Designing a nanobody against yeast proteasome subunit beta type-1

The helical site on Saccharomyces cerevisiae proteasome subunit beta type-1 poses a problem of mixed chemistry. Aliphatic side chains and tyrosine rings lie among carboxylates, amides and a histidine, so a binder must cover nonpolar surface while leaving polar groups with either water or a hydrogen-bonding partner.

The target sequence was: TSIMAVTFKDGVILGADSRTTTGAYIANRVTDKLTRVHDKIWCCRSGSAADTQAIADIVQYHLELYTSQYGTPSTETAASVFKELCYENKDNLTAGIIVAGYDDKNKGEVYTIPLGGSVHKLPYAIAGSGSTFIYGYCDKNFRENMSKEETVDFIKHSLSQAIKWDGSSGGVIRMVVLTAAGVERLIFYPDEYEQL

The starting nanobody was: EVQLVESGGGLVQPGGSLRLSCAASGFTLRRYNMGWFRQAPGQEREFVALILAILDPTDYSDSAKGRFTISRDNAKNTVYLQMNSLKPEDTGVYFCAANSLLRRGPSEESFQYWGQGTQVTVSS

Structure prediction before any mutation:
């Protein structure tokens, strides 16, 4: 699994590969690892597919109830709900989660929740087995306040390299763009990203 | 040992009010999602109200919305159900329930701890 989220000038973009494996076996080559928990609050899922889907379902239900009483949750609020669940249940979970969201007050934000259930706010985050191959590239090439196009290219290059070197990552590159304008889904096929 | 003990039930006329209490012992209430369920004679146990552990969001059945209010007092380790504008259809045994995780909304199968129940009768 190779997942990332990147803040940029107009918001935040989530990106993921699409491969799910059971050992060496490719169980799904078109998995959607980018999961909505609220209109403009999404997560990237790594680790156990079952555990991370269950956590996302719990958070989605929680934020639905929260919204009905308190209004739209902040990205930080959503991250704290994810953190509480991951920390309190760490012995029974395998979940590495990146939380990304947009609101007009705070703009794009990224929170990463590694195994163990700590929470860290970052300008961008990478996770999953494939992330081990792209730390250096991301550190050198990330800039604050990039354009949408620059951010899409940064994620595409990063995930293309992670997919190339990580046998547990592959398939298509999926992205979700969160801005004031709304939510946009992107997909990139091997024919394009393998040319990079 | 985890225990939930309901109280405050009784006989009340239509349009009246009752406040049910659920005292918890053997665990810290603030870490648990808490719910109220009810069961009329010959019926399945049905969801009434829920309060989540994190930030206290609440949910209600359609029949409870606008008439019932769930709340908690963590210092007293107690959950309340304020029931107003009671109707004969509200008659039944009311159960307090708890769980630490709630994946799919409030169903009977989602709760691991239950009280013994308190009778509420709404009759002329």
């Amino acid at each position: 699994t190779s997942i990332m989220a990147v803040t940029f000038k107009d918001g935040v973009i989530l990106g993921a590969d699409s491969r799910t494996t059971t050992g060496a076996y490719i169980a799904n080559r078109v998995t959607d690892k980018l999961t909505r928990v609220h209109d403009k609050i999404w997560c990237c899922r790594s680790g156990s597919a079952a555990d991370t889907q269950a956590i996302a379902d719990i958070v989605q239900y929680h934020l639905e109830l929260y919204t009905s009483q308190y209004g739209t949750p902040s990205t930080e609020t959503a991250a704290s709900v994810f953190k509480e669940l991951c920390y309190e249940n760490k012995d029974n979970l395998t979940a590495g989660i990146i939380v990304a969201g947009y609101d007009d007050k705070n703009k794009g934000e990224v929170y990463t929740i590694p195994l163990g259930g700590s929470v860290h706010k970052l300008p961008y985050a990478i996770a999953g087995s494939g992330s081990t191959f792209i730390y250096g590239y991301c550190d050198k090439n990330f800039r604050e306040n990039m354009s949408k196009e620059e951010t899409v290219d940064f994620i595409k290059h990063s995930l293309s390299q992670a997919i190339k070197w990580d046998g547990s990552s592959g398939g298509v590159i999926r992205m979700v763009v969160l801005t004031a304008a709304g939510v946009e889904r992107l997909i990139f096929y091997p024919d394009e990203y393998e040319q990079l | 040992e985890v225990q939930l003990v309901e109280s405050g039930g009784g006989l009340v006329q239509p349009g009246g009010s009752l406040r049910l209490s659920c005292a918890a012992s053997g665990f810290t209430l603030r870490r648990y999602n808490m719910g109220w369920f009810r069961q009329a004679p010959g019926q399945e146990r049905e969801f009434v109200a829920l309060i989540l552990a994190i930030l206290d969001p609440t949910d209600y059945s359609d029949s409870a919305k606008g008439r019932f209010t769930i709340s908690r007092d963590n210092a007293k380790n107690t959950v309340y159900l304020q029931m107003n504008s009671l109707k004969p259809e509200d008659t039944g045994v009311y159960f307090c329930a708890a769980n630490s995780l709630l994946r799919r909304g409030p169903s009977e199968e989602s709760f691991q701890y239950w009280g013994q129940g308190t009778q509420v009768t709404v009759s002329s």

All structures and changes in binding described here were predictions, not measurements.

At the start, the binder's CDR2 loop supplied most of the interface. Its L50 lay against target Y61, L52 against target H62 and L65, L55 against target Y66, P57 against target H62, L65 and Y66, and D59 against target L65. Binder I54 met target H62, V81 and E84, with a backbone hydrogen bond to that histidine. Binder T58 hydrogen-bonded to target Q69 through backbone and side chain, and R31 in CDR1 formed a salt bridge with target E88. Each round edited the current lead, initially this nanobody.

Round 1. I54->K + T58->L + D59->I gave a large predicted loss, and the starting design remained the current lead. The variant could not be placed reliably, so its contacts were unknown. Putting a charge near target V81, or removing the hydroxyl that bonded to target Q69, may have been costly.

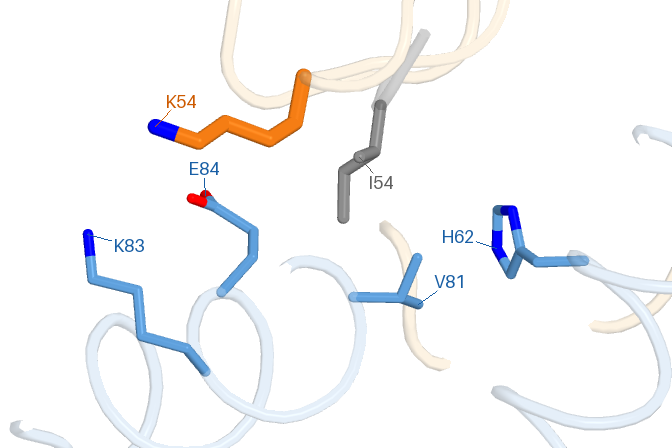
Binder edit I54->K near target H62, V81, K83 and E84, with the old side chain gray, the new one orange and target residues blue. Each close-up shows one of several predicted models, with close polar atoms joined by dashes; the description keeps to bonds found in a majority of the models.

Round 2. With I54->E + P57->T + G105->V, the modelled interaction became far weaker, and the edits were dropped. No dependable arrangement of the complex emerged. A glutamate in the isoleucine's place would have faced nonpolar target V81 and like-charged target E84, a plausible mismatch, though the other edits could also have contributed.

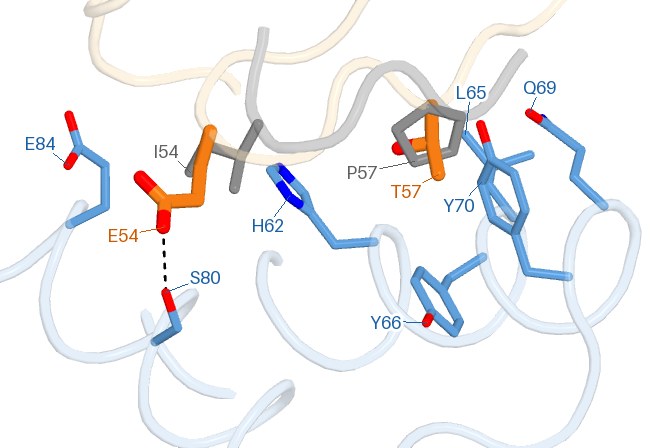
Binder edits P57->T and I54->E with target H62, L65, Y66, Q69, Y70, S80 and E84.

Round 3. N33->D + D56->G + P106->R was predicted to be neutral and was not adopted. All the new residues only grazed the target. Elsewhere, binder R104 gained a hydrogen bond to the backbone of target D57, while binder I54 and P57 lost their contacts with target H62. These shifts may have offset one another.

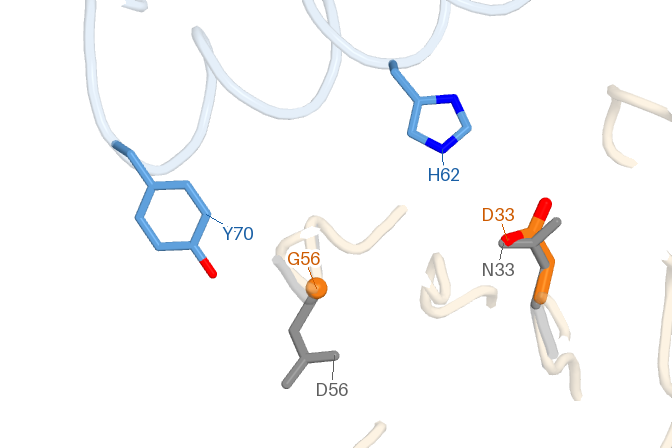
Binder edits D56->G and N33->D with target H62 and Y70.

Round 4. L55->M + P57->Y + D59->L scored far below the current lead and was discarded. Its position on the target was uncertain. The original residues had together covered target H62, L65 and Y66, and exchanging a compact proline for a bulky tyrosine could have upset that fit.

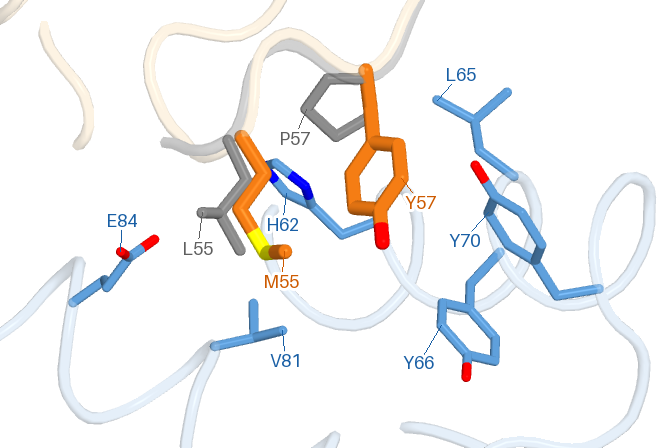
Binder edits P57->Y and L55->M near target H62, L65, Y66, Y70, V81 and E84, with the old binder laid onto the new pose.

Round 5. N99->A + L101->I brought a slight predicted gain and became the current lead. In CDR3, L101 had only brushed target I58, L85 and N89, whereas I101 settled against target L85 and E88. Binder position 99 had no lasting contact before or after, and binder L50 lost its contact with target Y61. Isoleucine branches closer to the backbone than leucine, which may have suited this surface, although its effect was not isolated.

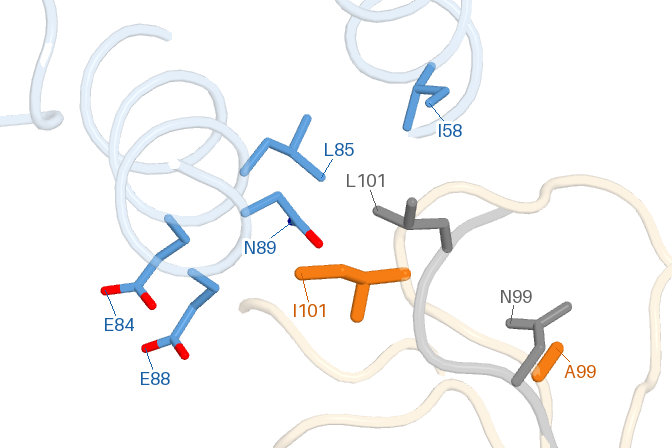
Binder edits L101->I and N99->A with target I58, E84, L85, E88 and N89.

Round 6. L55->M + T58->N was expected to make a much weaker binder and was rejected. The model offered no trustworthy placement. Although both swaps broadly preserved polarity, methionine is more flexible than the leucine that met target Y66, and asparagine might not have reproduced threonine's hydrogen-bond geometry with target Q69.

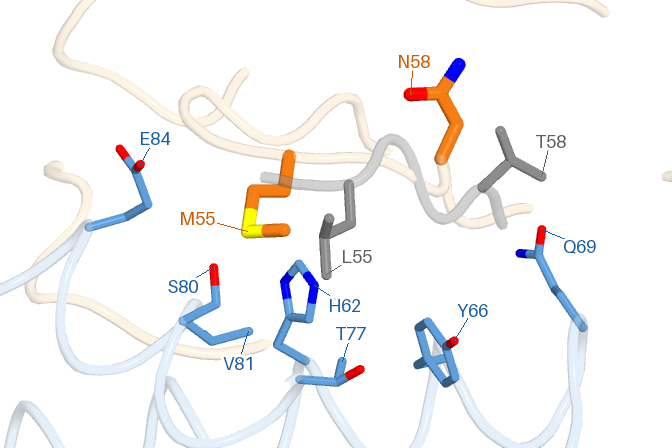
Binder edits L55->M and T58->N with target H62, Y66, Q69, T77, S80, V81 and E84.

Round 7. L52->G + P57->T + T58->V was predicted to be strongly deleterious, so the current lead stood. Binder L52 had spanned target Y61, H62 and L65, and glycine held none of them. Binder T57 kept target L65 and Y66 but lost target H62, while binder V58, lacking a hydroxyl, retained only the backbone bond to target Q69. New contacts, including binder L55 with target T77 and V81, apparently did not compensate.

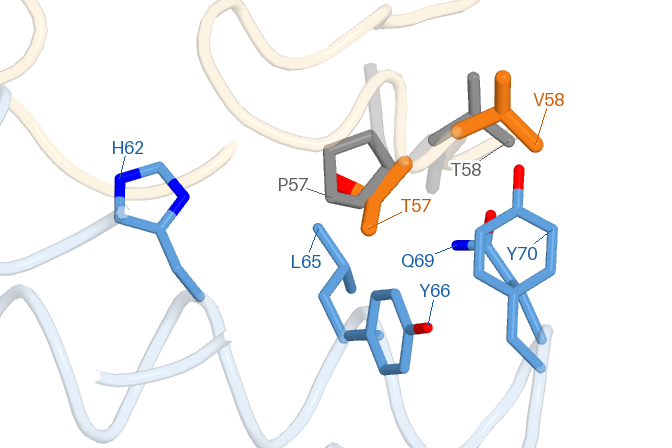
Binder edits P57->T and T58->V with target H62, L65, Y66, Q69 and Y70.

Round 8. L52->T + D59->W produced a large predicted loss and was set aside. The new geometry was unresolved. Threonine is shorter and more polar than the leucine it replaced, and tryptophan may have been too large beside target L65, but these possibilities could not be separated.

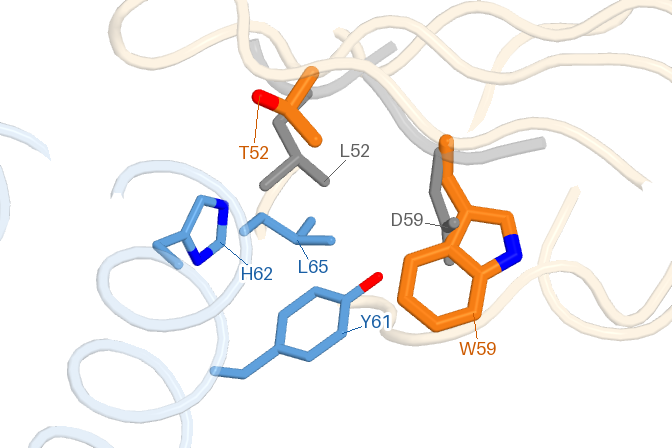
Binder edits L52->T and D59->W with target Y61, H62 and L65.

Round 9. After R104->Y + F111->Y, the modelled interaction got stronger, and both edits entered the current lead. Binder R104 had lain along target D57, I58 and Y61, and the tyrosine kept target I58 and Y61. Binder position 111 made no persistent contact in either form. An aromatic ring may have matched these largely nonpolar neighbors better than a flexible, charged chain, though an indirect contribution from binder Y111 remained possible.

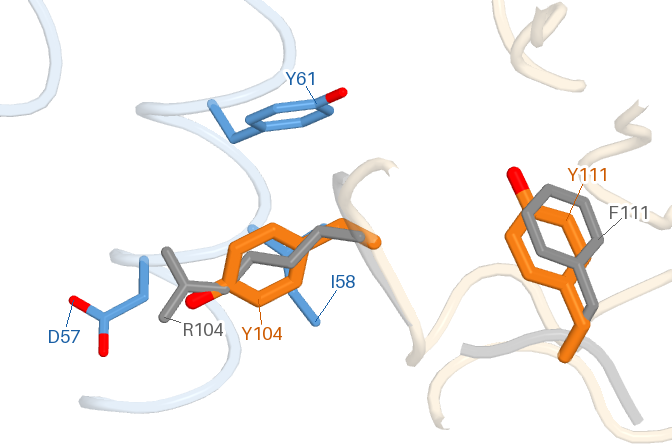
Binder edits R104->Y and F111->Y with target D57, I58 and Y61.

Round 10. A99->R + Y104->R scored far below the current lead and was not kept. Binder R104 formed a salt bridge with target D57 but gave up target Y61, which binder R99 only skimmed. Binder R30 gained a salt bridge to target E88, while binder I101 lost that residue and binder L55 lost target Y66. The added ion pairs seemed unable to make up for the disturbed packing.

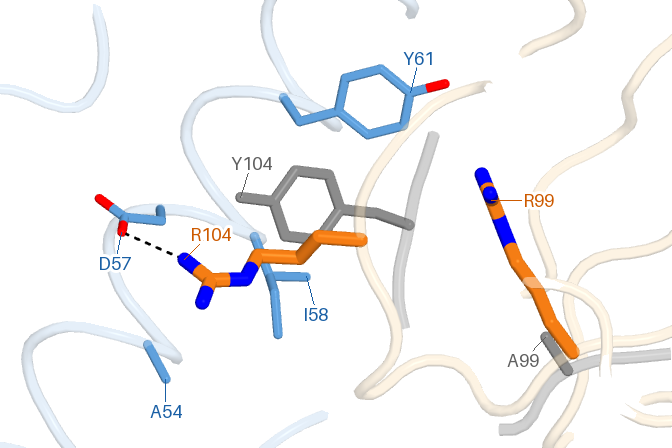
Binder edits Y104->R and A99->R with target A54, D57, I58 and Y61.

Round 11. R30->S + D56->G + P106->R was predicted to be slightly beneficial and was carried forward. Binder position 30 still had no regular contact, position 56 stayed at the fringe of target Q69 and Y70, and position 106 lost a faint touch on target Y61. The contacts did not explain the gain.

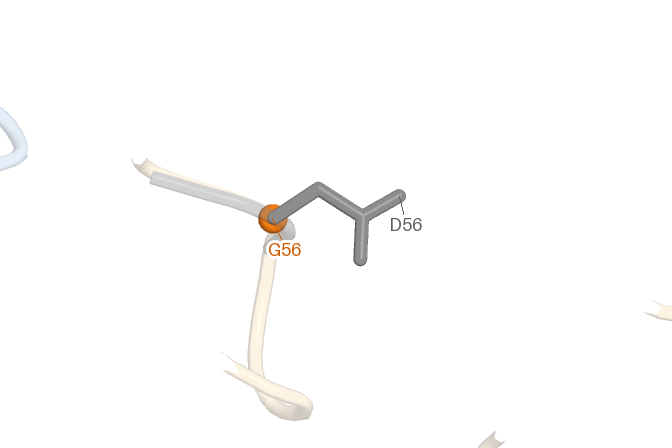
Binder edit D56->G, with no target residue close enough to be drawn.

Round 12. L52->H + Y104->W made the modelled interaction far weaker, leaving the current lead unchanged. No reliable binding mode was found. Both original residues had touched target Y61, so a polar imidazole and a larger indole might together have disrupted the fit around that ring.

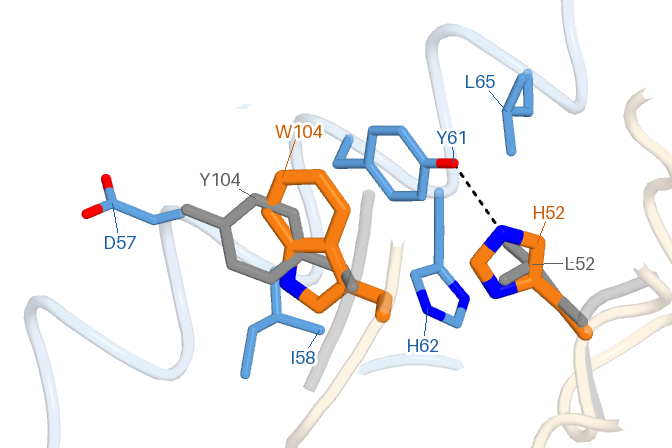
Binder edits L52->H and Y104->W with target D57, I58, Y61, H62 and L65.

Round 13. D59->M + I101->V led to a large predicted loss and was dropped. Binder M59 still met target L65, and binder V101, one carbon smaller than isoleucine, kept target L85 but lost target E88. So modest a change in contacts did not fully explain the loss, and removing the aspartate's charge may also have mattered.

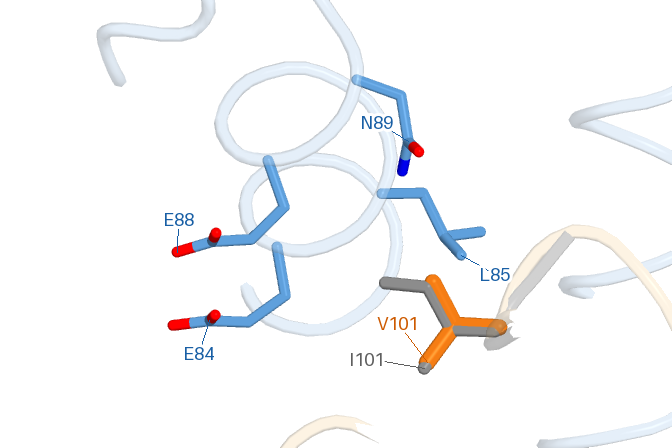
Binder edit I101->V with target E84, L85, E88 and N89.

Round 14. T58->P + I101->G + L102->V was predicted to be strongly deleterious and went no further. The complex was too uncertain to assign contacts. Proline removed both the hydroxyl and the backbone NH of the residue facing target Q69. Glycine and valine, meanwhile, cut back side chains that had covered target I58, L85, E88 and N89, so both loops may have suffered.

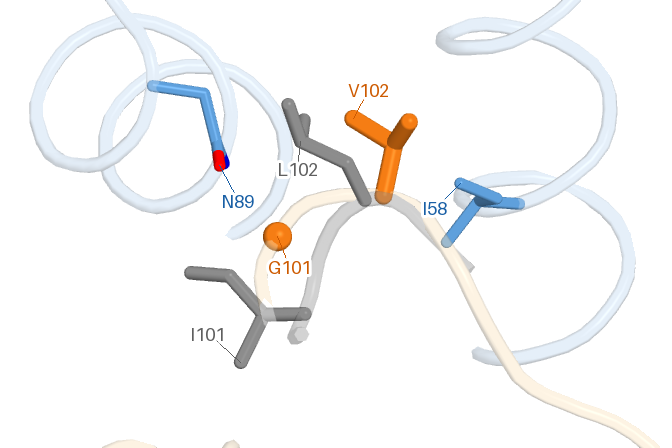
Binder edits I101->G and L102->V near target I58 and N89, with the old binder laid onto the new pose.

Round 15. G56->D + P57->V + Q112->A scored about level with the current lead, which was retained. Binder V57 held target L65 and Y66 but not target H62, and the other edited positions had little or no contact. Binder G105 gained a backbone hydrogen bond to target Y61, while binder L52 lost target L65. In this combination, a small nonpolar valine seemed an adequate substitute for proline.

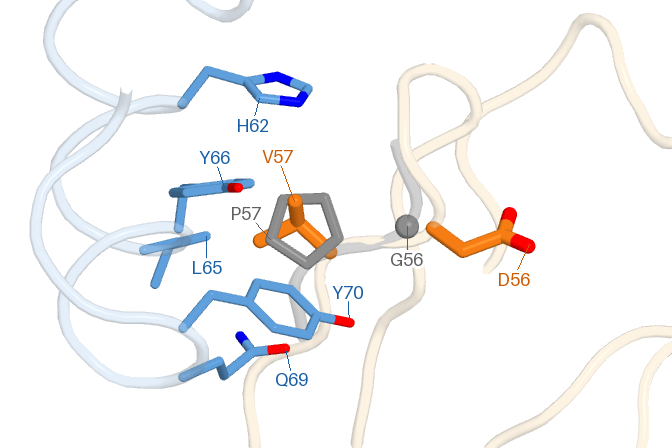
Binder edits P57->V and G56->D with target H62, L65, Y66, Q69 and Y70.

Round 16. Y104->P + G105->I was expected to give a much weaker binder and was discarded. Proline kept none of the tyrosine's contacts with target I58 and Y61, and binder L52 also lost target Y61. Binder I105 now lay against that ring and binder D59 hydrogen-bonded to it, apparently without compensating. Both edits also restricted backbone freedom, which could have reshaped CDR3.

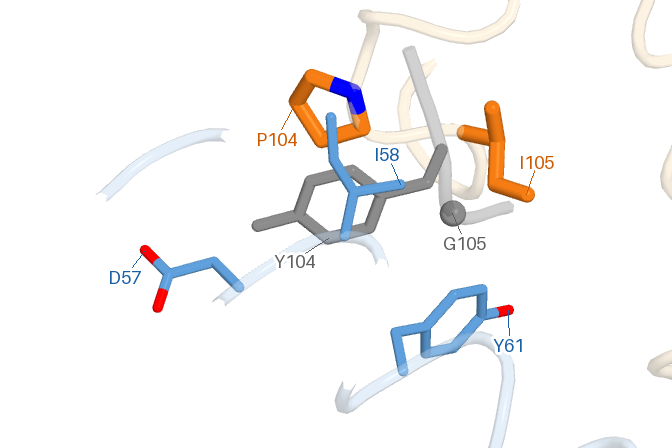
Binder edits Y104->P and G105->I with target D57, I58 and Y61.

Round 17. I54->N + L55->F + G105->Y gave a large predicted loss and was rejected. Binder F55 reached beyond target Y66 to target T77, S80 and V81, binder Y105 met target I58, and new hydrogen bonds appeared, including one from binder N54 to the backbone of target S80. However, the asparagine lost isoleucine's contacts with target V81 and L85, and binder L52 lost target Y61. The original nonpolar fit may have been worth more than the additions.

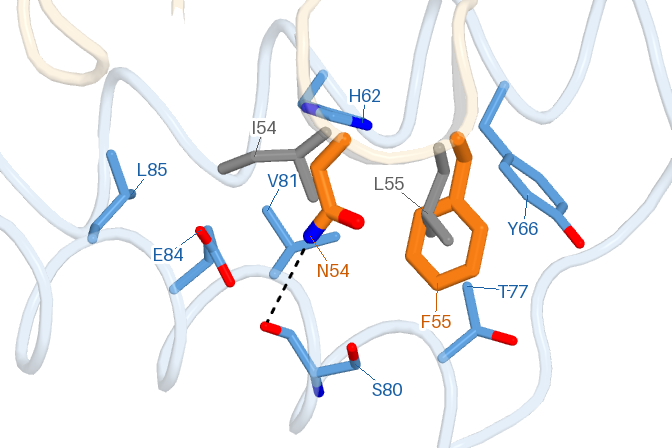
Binder edits L55->F and I54->N with target H62, Y66, T77, S80, V81, E84 and L85.

Round 18. With L55->Y + L102->H, the modelled interaction got weaker, and neither edit was kept. Binder Y55 added contacts with target T77, S80 and V81, plus hydrogen bonds to target S80 and Y70. Binder H102 gained target L85 and E88 but gave up leucine's contact with target I58, and binder I54 lost target L85. The rings may have shifted the loops away from a better nonpolar fit.

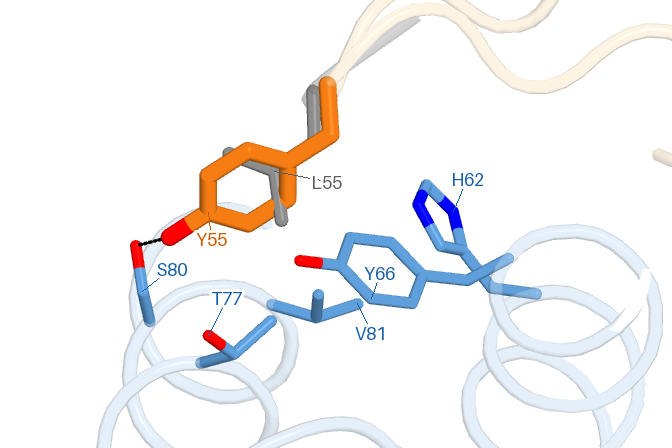
Binder edit L55->Y with target H62, Y66, T77, S80 and V81.

Round 19. G56->D + Y104->R scored below the current lead and was not adopted. Binder D56 made a backbone hydrogen bond to target Y70. Binder R104 kept target Y61 and formed a salt bridge and hydrogen bond with target D57, but lost target I58. Because G56->D had been part of a neutral set in round 15, losing the tyrosine was the likelier cause, perhaps because exposed ion pairs compete with water.

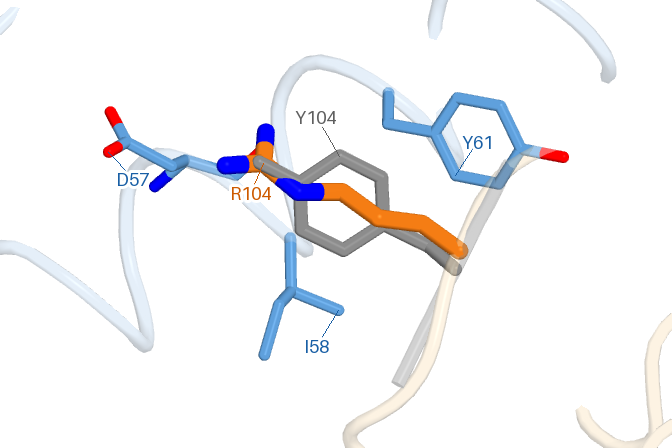
Binder edit Y104->R with target D57, I58 and Y61.

The best design overall came from round 11 and was expected to be a much stronger binder than the start. It carried R30->S + D56->G + N99->A + L101->I + R104->Y + P106->R + F111->Y, and its interface was predicted with confidence.

Its sequence was: EVQLVESGGGLVQPGGSLRLSCAASGFTLSRYNMGWFRQAPGQEREFVALILAILGPTDYSDSAKGRFTISRDNAKNTVYLQMNSLKPEDTGVYFCAAASILRYGRSEESYQYWGQGTQVTVSS

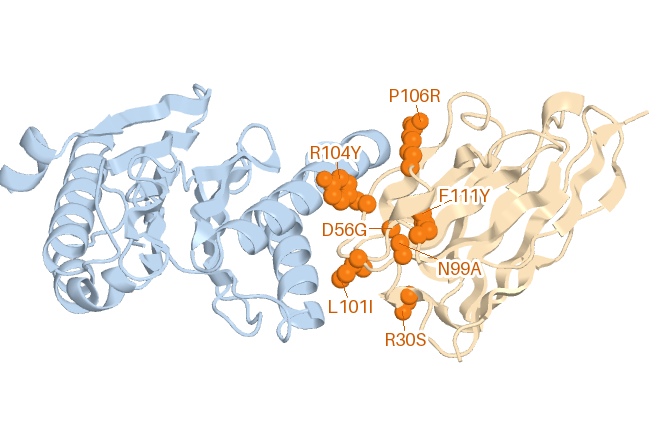
The whole final complex, with the target pale blue, the binder pale orange and side chains that differ from the start shown as orange spheres.

The predictions favored a closely fitted, mostly nonpolar surface built from CDR2 and CDR3, although edits always came in groups, so individual preferences remained inferences. In CDR2, they favored leucine at 52 against target Y61, H62 and L65, isoleucine at 54 against target H62, V81, E84 and L85, and leucine at 55 against target Y66. Binder position 57 suited a compact nonpolar residue, proline or valine. Binder T58 supplied hydrogen bonding to target Q69, and every set that replaced it or binder D59, beside target L65, scored far lower.

In CDR3, the predictions favored isoleucine at 101 against target L85 and E88, leucine at 102 against target I58 and N89, and tyrosine at 104 against target I58 and Y61. They disfavored sets that put polar residues at binder positions 52 or 54, methionine or aromatic rings at 55, smaller residues at 101, or larger ones in place of binder G105. Above all, they favored preserving the nonpolar fit over trading it for extra hydrogen bonds or salt bridges.